Client: The target is flagellar assembly factor FliW from Microbacteriaceae: MNLTFIAPPPGFDPHTVFDLTTVEGAAGLYTLEDVDGADLRLFLVAPQLFVPDYSPELTTEHFAPLGAADASDVDVFVVASIEDGAPVVNLLAPILVNPSTLSATQVILDEKDWPLRAELIRPAA

The starting nanobody is: QVQLVESGGGSVQAGGSLRLSCAASGNTDSIKIMGWFRQAPGKEREGVAALNTDDGSTYYADSVKGRFTVSLDNAKNTVYLQMNSLKPEDTALYYCAAMTFDIIVISGYPEFVSYWGQGTQVTVSA

Structure prediction before any mutation:
């Protein structure tokens, strides 16, 4: 899926065009890579599979810039990384994707104390 | 913390075999995947083979499938890489890697490695 961010993600200036690709054999895990192949790669997680208690409250200010009329029109992803040898996800700053417009943005939530680093645990099979 | 110690590297002629071993020590209960990466001069580090310590599932890079076999001795916390039918392009510094995330297909991505060994040199002459 070729996505256009409405602004470069933090740390990725000036890049706004990325490929979101499923990781084969790993449901709910994705790569987000710059289309120019400049070794700009993030790993994203669909939180409903890995962090079932994550329920961010999205506002019109979050989703309307993506051309969405409703929070249900966007998909939510969280960035995964390794911190101190452990896999963690950033629940404070999800990435929102409108699959109909192929637009994306990263937002910072402020309605609850979502952690910047939460433990990533694979759900039981 | 976890320490990884590789052994078994060396020089061999093309068509030969080598067996690498990697012993893990320290807080090893957190390790879900053990495996191997390699880095040839002037190239990026690439995943070679890995094994999930719980379910035994494996990952192999396409370039080594059918020639390399990864195996585990759980009693010794030791992973092995049997390298057969070696080619000059297999020449590289081989690193043991351990991951605490248990999805085997990501074993090709160095970004998910939690602990690295120091590396052991494998040289395959024509």
């Amino acid at each position: 899926m070729n996505l256009t961010f409405i602004a470069p993600p933090p740390g990725f200036d000036p890049h706004t065009v990325f490929d979101l690709t499923t990781v084969e054999g790993a449901a709910g895990l994705y790569t987000l890579e710059d289309v120019d192949g400049a070794d700009l790669r993030l790993f994203l997680v669909a939180p409903q599979l890995f962090v079932p208690d994550y329920s961010p409250e999205l506002t019109t200010e979050h989703f309307a810039p993506l051309g969405a009329a409703d929070a249900s029109d966007v998909d939510v992803f969280v960035v995964a990384s390794i911190e101190d040898g452990a896999p963690v996800v950033n629940l404070l700053a999800p990435i929102l994707v409108n699959p109909s417009t192929l637009s994306a943005t990263q937002v910072i939530l402020d309605e609850k104390d979502w952690p910047l680093r939460a433990e990533l645990i694979r759900p039981a099979a | 913390q976890v320490q990884l110690v590789e052994s078994g590297g060396g020089s061999v002629q093309a068509g030969g075999s080598l067996r690498l071993s990697c012993a893990a020590s320290g807080n090893t209960d957190s390790i879900k995947i053990m495996g191997w990466f390699r880095q040839a001069p002037g190239k990026e580090r690439e995943g070679v083979a890995a094994l999930n310590t719980d379910d035994g599932s494996t990952y192999y890079a396409d370039s080594v499938k059918g020639r390399f076999t990864v195996s585990l001795d759980n009693a010794k916390n030791t992973v092995y890489l049997q390298m057969n039918s070696l080619k000059p392009e297999d020449t590289a510094l081989y690193y043991c890697a351990a991951m605490t995330f248990d999805i085997i297909v990501i074993s090709g991505y160095p970004e998910f490695v939690s602990y690295w060994g120091q590396g052991t040199q494998v040289t395959v002459s024509a």

Consultant: None of these binders has been made or tested, so every structure and binding effect is a prediction.

Client: Numbering sequentially along each chain, does Asp102Asn improve the nanobody's affinity?

Consultant: No, predicted affinity is poorer. Asp102, in the CDR3 loop, forms a salt bridge with the target's Arg122. Asparagine has a similar shape but no charge, which probably explains the loss, though the variant cannot be placed reliably on the target. The starting design remains the incumbent.

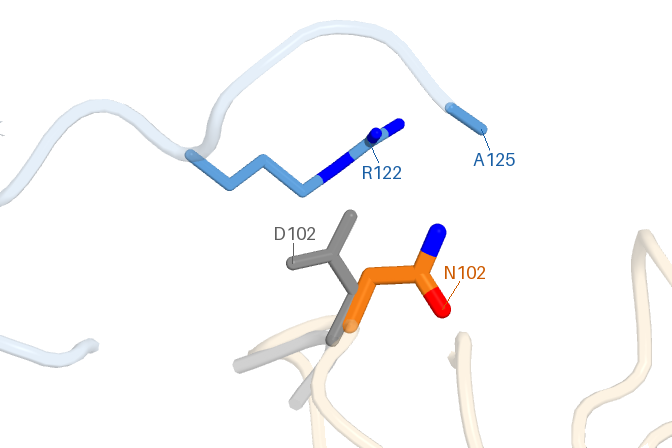
Asp102Asn near Arg122 and Ala125, with the old side chain gray, the new one orange and target residues blue. In every panel, a dashed line is a polar contact in that particular model; some don't hold up in repeat predictions, and the text doesn't count them.

Client: Would Tyr109Phe hurt binding?

Consultant: Yes, it is predicted to hurt. Tyr109, also in CDR3, lies against the target's strand residues Thr31, Arg41 and Phe43. Phenylalanine keeps the ring but drops the hydroxyl, which may suit the polar threonine and arginine. The variant's position is uncertain, so that is only an inference.

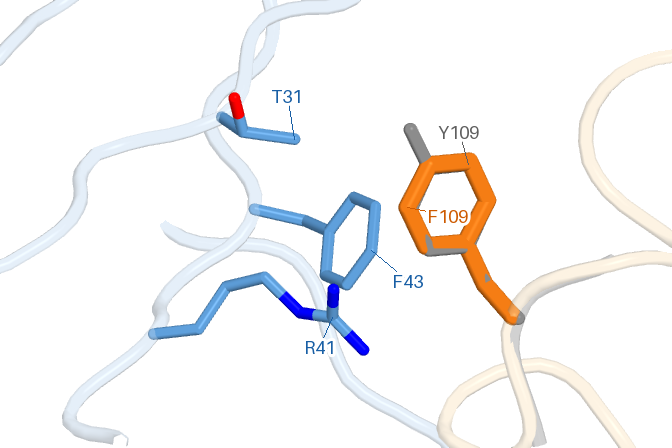
Tyr109Phe with the target's Thr31, Arg41 and Phe43.

Client: Does Phe101Leu/Glu111Ser/Phe112Tyr bind more tightly or more loosely than the incumbent?

Consultant: Far more loosely, by prediction, and with no dependable binding mode. In CDR3, Phe101 rests on the target's Pro87 and Leu120, Glu111 pairs with Arg41, and Phe112 meets Phe43 and Ile82. The substitutions shrink a hydrophobic side chain, remove a charge and bring a hydroxyl to a nonpolar patch. Any of these could be responsible.

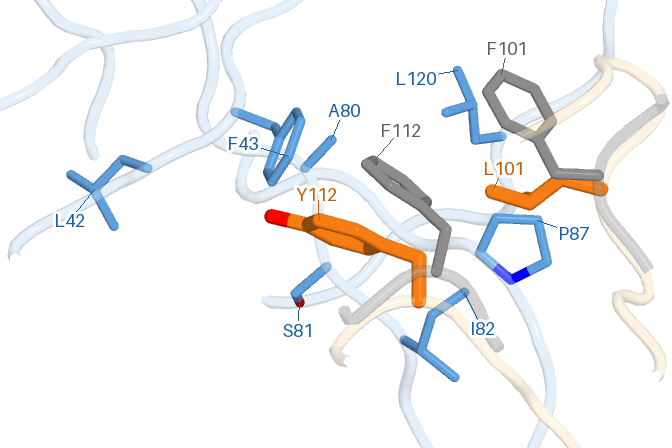
Phe101Leu and Phe112Tyr overlaid on the incumbent's pose, near the target's Phe43, Ile82, Pro87 and Leu120.

Client: Does Thr100Phe/Ile106Gly/Ser114Lys give better affinity?

Consultant: No, computed affinity is much poorer, and the docking is unclear. Thr100 and Ser114 in CDR3 both hydrogen-bond to the backbone of the target's Gly85, while Ile106 only grazes Val23 and Leu29. Bulky replacements may crowd the Gly85 loop, and glycine may loosen CDR3, but these effects cannot be separated.

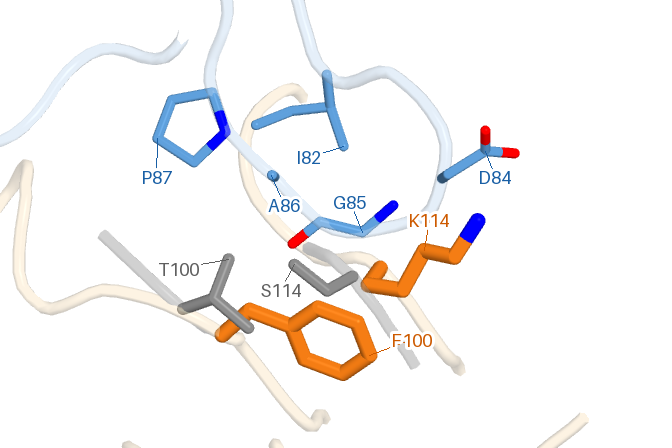
Ser114Lys and Thr100Phe by the target's Asp84, Gly85 and Ala86.

Client: Would Asp102Asn/Val105Ile/Tyr115Phe weaken binding?

Consultant: Yes, severely in the prediction, with no trustworthy placement. The charge facing the target's Arg122 is lost again. Val105 sits against the target's Gly25 and Ala26, where isoleucine may be too large, and Tyr115 just brushes Gly85. Asp102Asn alone costs less, so the other substitutions probably add to the damage.

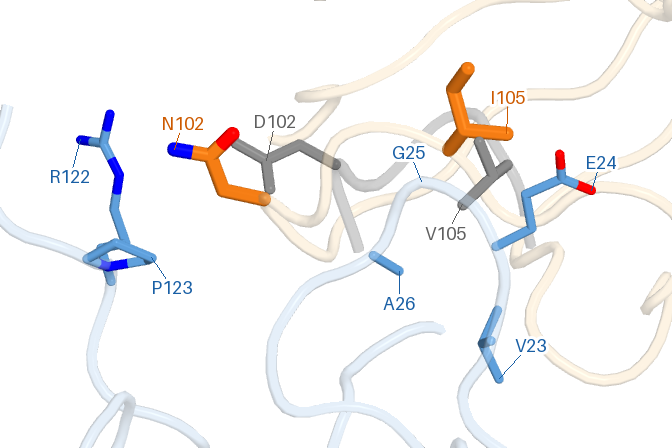
Val105Ile and Asp102Asn with the target's Gly25, Ala26 and Arg122.

Client: Is Thr100Leu/Asp102Gln/Ile103Met tighter or looser?

Consultant: Much looser, as modelled. Glutamine cannot keep the salt bridge to the target's Arg122, and leucine puts a larger, nonpolar group beside Gly85. Ile103 nestles against the target's Ala26 and the helix residue Phe50, where flexible methionine might fit less snugly. The variant's geometry is too uncertain to single out a cause.

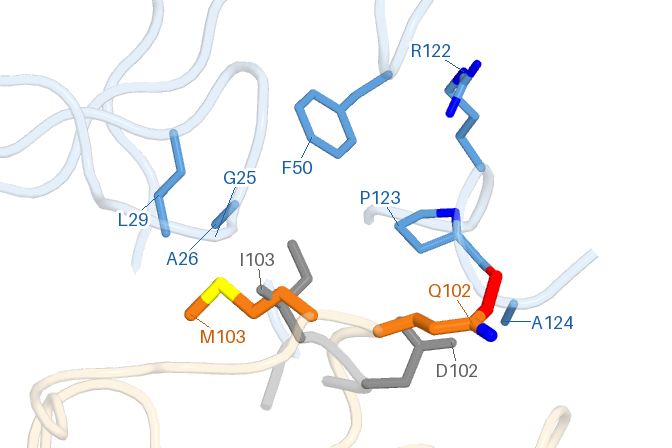
Ile103Met and Asp102Gln with the target's Ala26, Phe50 and Arg122.

Client: Does Glu111Met/Phe112Met/Ser114Gln raise affinity?

Consultant: No, predicted affinity falls sharply, and no convincing complex emerges. Methionine at 111 has no charge to offer the target's Arg41, methionine at 112 replaces the ring against Phe43 and Ile82, and glutamine needs more room than serine beside Gly85. Each is a plausible cost.

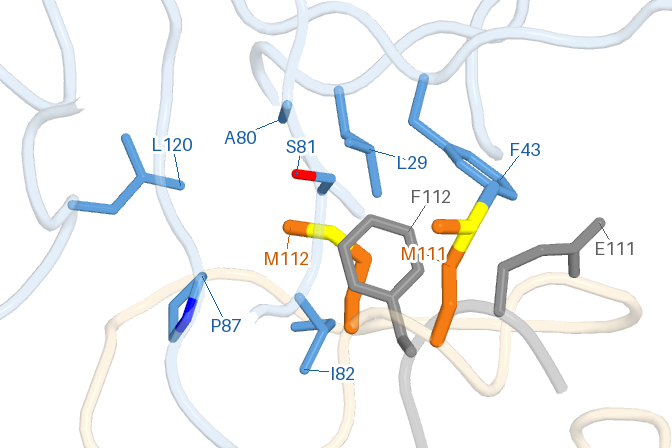
Phe112Met and Glu111Met near the target's Phe43, Ala80 and Ile82.

Client: Would Ile33Thr/Met99Ser/Phe112Leu hurt?

Consultant: Yes, it is expected to hurt, and its placement is doubtful. Ile33 in CDR1 and Met99 in CDR3 make no consistent contact with the target, but smaller, polar replacements could change how the loops are supported. Leucine offers the target's Phe43 and Ile82 a smaller, still hydrophobic partner. The contacts do not identify the cause.

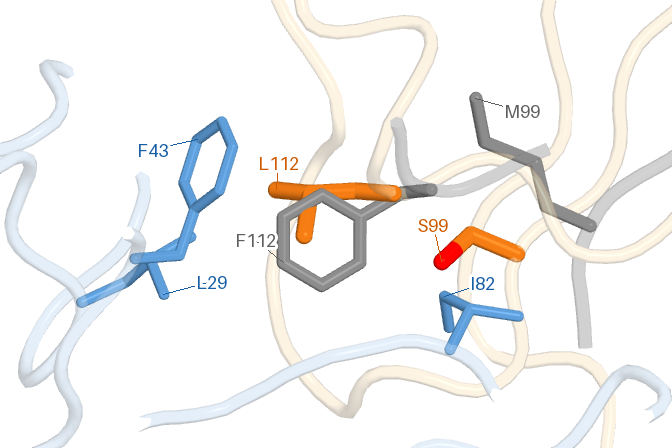
Phe112Leu and Met99Ser, shown with the target's Leu29, Phe43 and Ile82.

Client: Does Glu111Gln alone tighten or loosen binding?

Consultant: It loosens predicted binding greatly, leaving no reliable pose. Glu111 lies against the target's Phe43 while forming its salt bridge with Arg41. Glutamine is almost the same size but neutral, so the negative charge appears to be what matters.

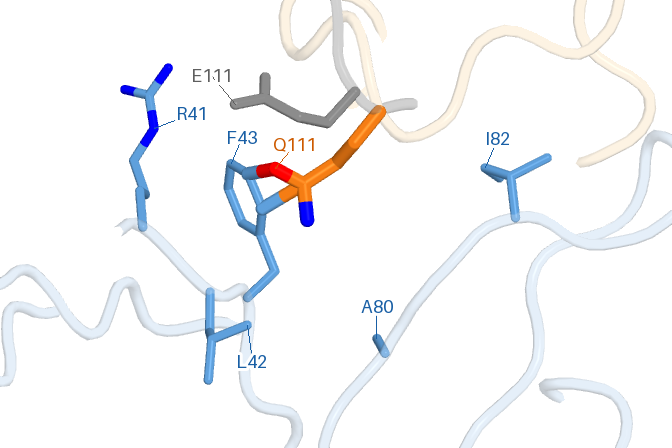
Glu111Gln with the target's Arg41 and Phe43.

Client: Does Thr100Tyr/Ile103Met/Glu111Gln offer better affinity?

Consultant: No, computed affinity is far poorer, and the arrangement is unresolved. Glu111Gln is very costly by itself, so this says little about tyrosine beside the target's Gly85 or methionine against Ala26 and Phe50.

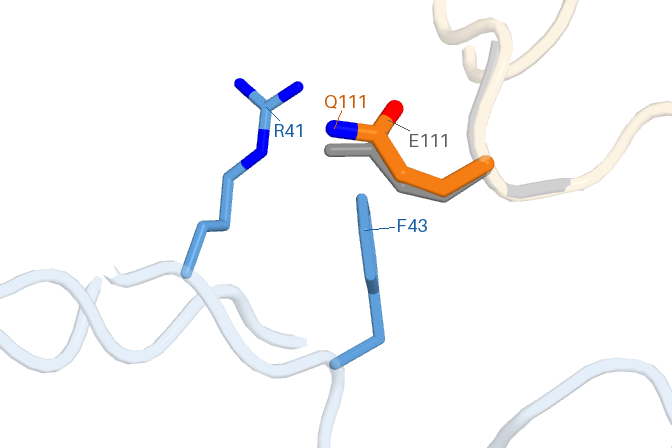
Glu111Gln overlaid on the incumbent's pose, beside the target's Arg41 and Phe43.

Client: Would Glu111Val harm binding?

Consultant: Yes, badly, according to the prediction, which finds no credible fit. Valine could in principle make hydrophobic contact with the target's Phe43, but it cannot pair with Arg41. A polar and a nonpolar replacement now both point to a need for the charge.

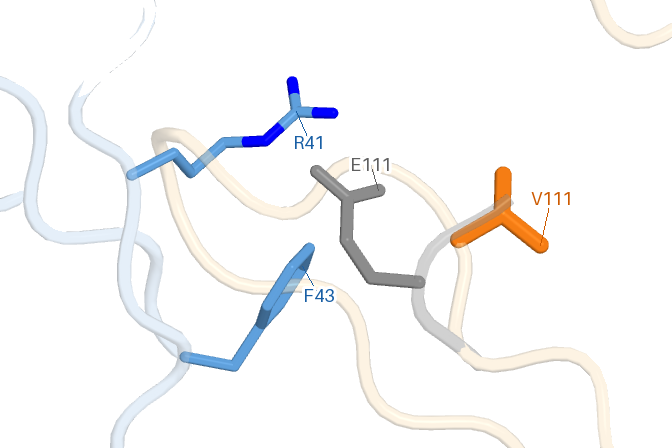
Glu111Val overlaid on the incumbent's pose, with the target's Arg41 and Phe43.

Client: Does Phe101Trp bind more tightly or more loosely?

Consultant: More tightly, by prediction. Tryptophan keeps phenylalanine's contacts with the target's Pro87 and Leu120 and also reaches Phe50 and Ala80. Its larger ring system seems to fill this hydrophobic site more completely. This design becomes the incumbent.

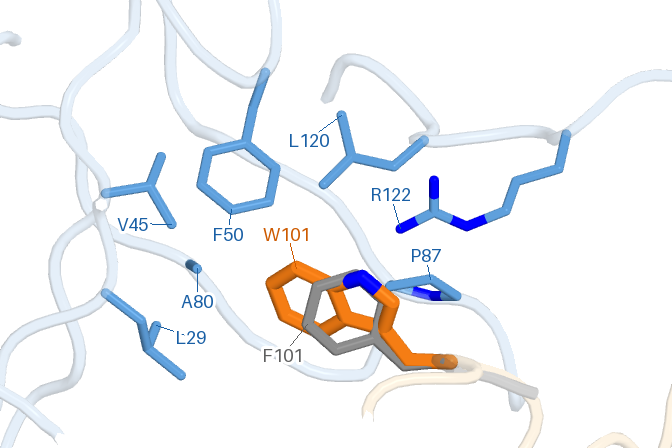
Phe101Trp among the target's Phe50, Ala80, Pro87 and Leu120.

Client: Does Trp101Phe/Tyr109Phe/Glu111Ile improve on that affinity?

Consultant: No, modelled affinity is much poorer, with no well-defined binding mode. The design gives up the ring that reaches the target's Phe50 and Ala80, the hydroxyl near Thr31 and Arg41, and the salt bridge to Arg41. The single substitutions suggest that each loss contributes.

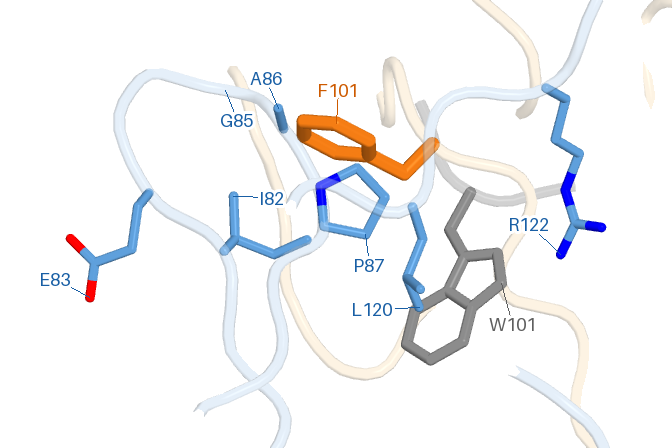
Trp101Phe overlaid on the incumbent's pose, near the target's Pro87 and Leu120.

Client: Would Thr100Ser/Gly108Arg/Phe112Leu hurt?

Consultant: No, it is predicted to help greatly, and it becomes the incumbent, carrying Trp101 along. Ser100 keeps the hydrogen bond to the target's Gly85 backbone. Leu112 still meets Phe43 and Ile82, but loses the Leu29 contact that Phe112 has in the previous incumbent. Arg108, like the glycine it replaces, has no lasting target contact, while the binder's Tyr109 now also reaches Val23.

These modest shifts do not explain so large a gain. CDR3 may settle into a better shape, but no substitution can take individual credit, and Phe112Leu also appears in an earlier design that fares worse.

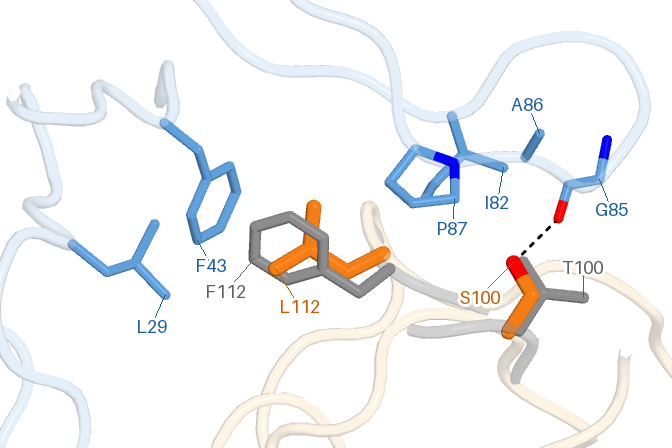
Phe112Leu and Thr100Ser with the target's Leu29, Phe43, Ile82 and Gly85.

Client: Is Tyr109Arg tighter or looser than this incumbent?

Consultant: Far looser in the prediction, and hard to place. Tyr109 spans the target's Val23, Thr31, Arg41 and Phe43. Arginine removes the aromatic ring and brings a positive charge toward Arg41, so poorer packing and repulsion are both plausible.

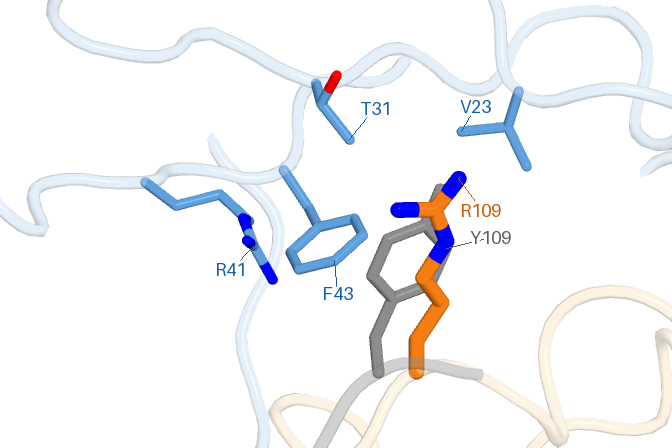
Tyr109Arg with the target's Val23, Thr31, Arg41 and Phe43.

Client: Does Ile103Glu/Tyr109Ile/Val113Thr give better affinity?

Consultant: No, predicted affinity is much poorer, and the pose is unreliable. Glutamate puts a charge against the target's nonpolar Ala26 and Phe50, and isoleucine lacks tyrosine's reach and hydroxyl. Threonine adds polarity where Val113 only skims the target's Ile82. Their separate costs are unknown.

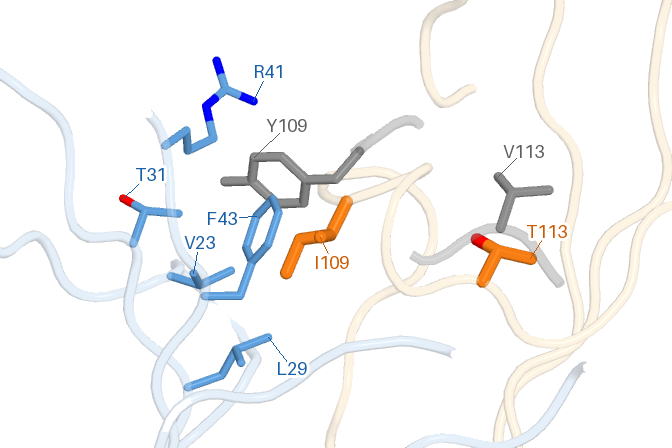
Tyr109Ile and Val113Thr, shown with the target's Val23, Thr31, Arg41 and Phe43.

Client: Which design is best overall?

Consultant: The one carrying Thr100Ser/Phe101Trp/Gly108Arg/Phe112Leu. It is predicted to bind far better than the start, although its modelled interface is only moderately certain. Its sequence is: QVQLVESGGGSVQAGGSLRLSCAASGNTDSIKIMGWFRQAPGKEREGVAALNTDDGSTYYADSVKGRFTVSLDNAKNTVYLQMNSLKPEDTALYYCAAMSWDIIVISRYPELVSYWGQGTQVTVSA

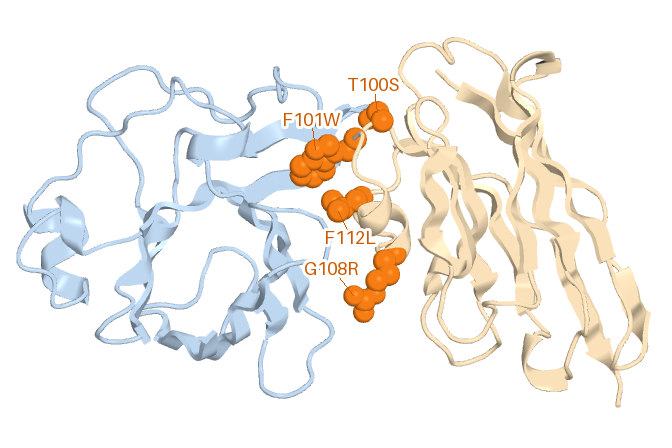
The final complex, with the target pale blue, the binder pale orange and side chains that differ from the start as orange spheres.

Client: What does this target want from a binder?

Consultant: The predictions favor an interface carried by CDR3. Position 101 prefers a large aromatic, with tryptophan finally contacting the target's Leu29, Val45, Phe50, Ala80, Pro87 and Leu120. Position 111 needs a negative charge for Arg41, and 109 does best as tyrosine, hydroxyl included.

On weaker evidence from combined substitutions, they favor hydrophobic side chains at 103, 105 and 112, and small polar ones at 100 and 114 beside the target's Gly85. Arg108 belongs to the best design, but its role is unexplained. Aspartate beats asparagine at 102 in the starting design, although its salt bridge to Arg122 is not among the final contacts.

The predictions argue against neutralizing Glu111 or replacing Tyr109 and, more tentatively, against crowding the target's Gly85 loop or placing a charge against its Ala26 and Phe50.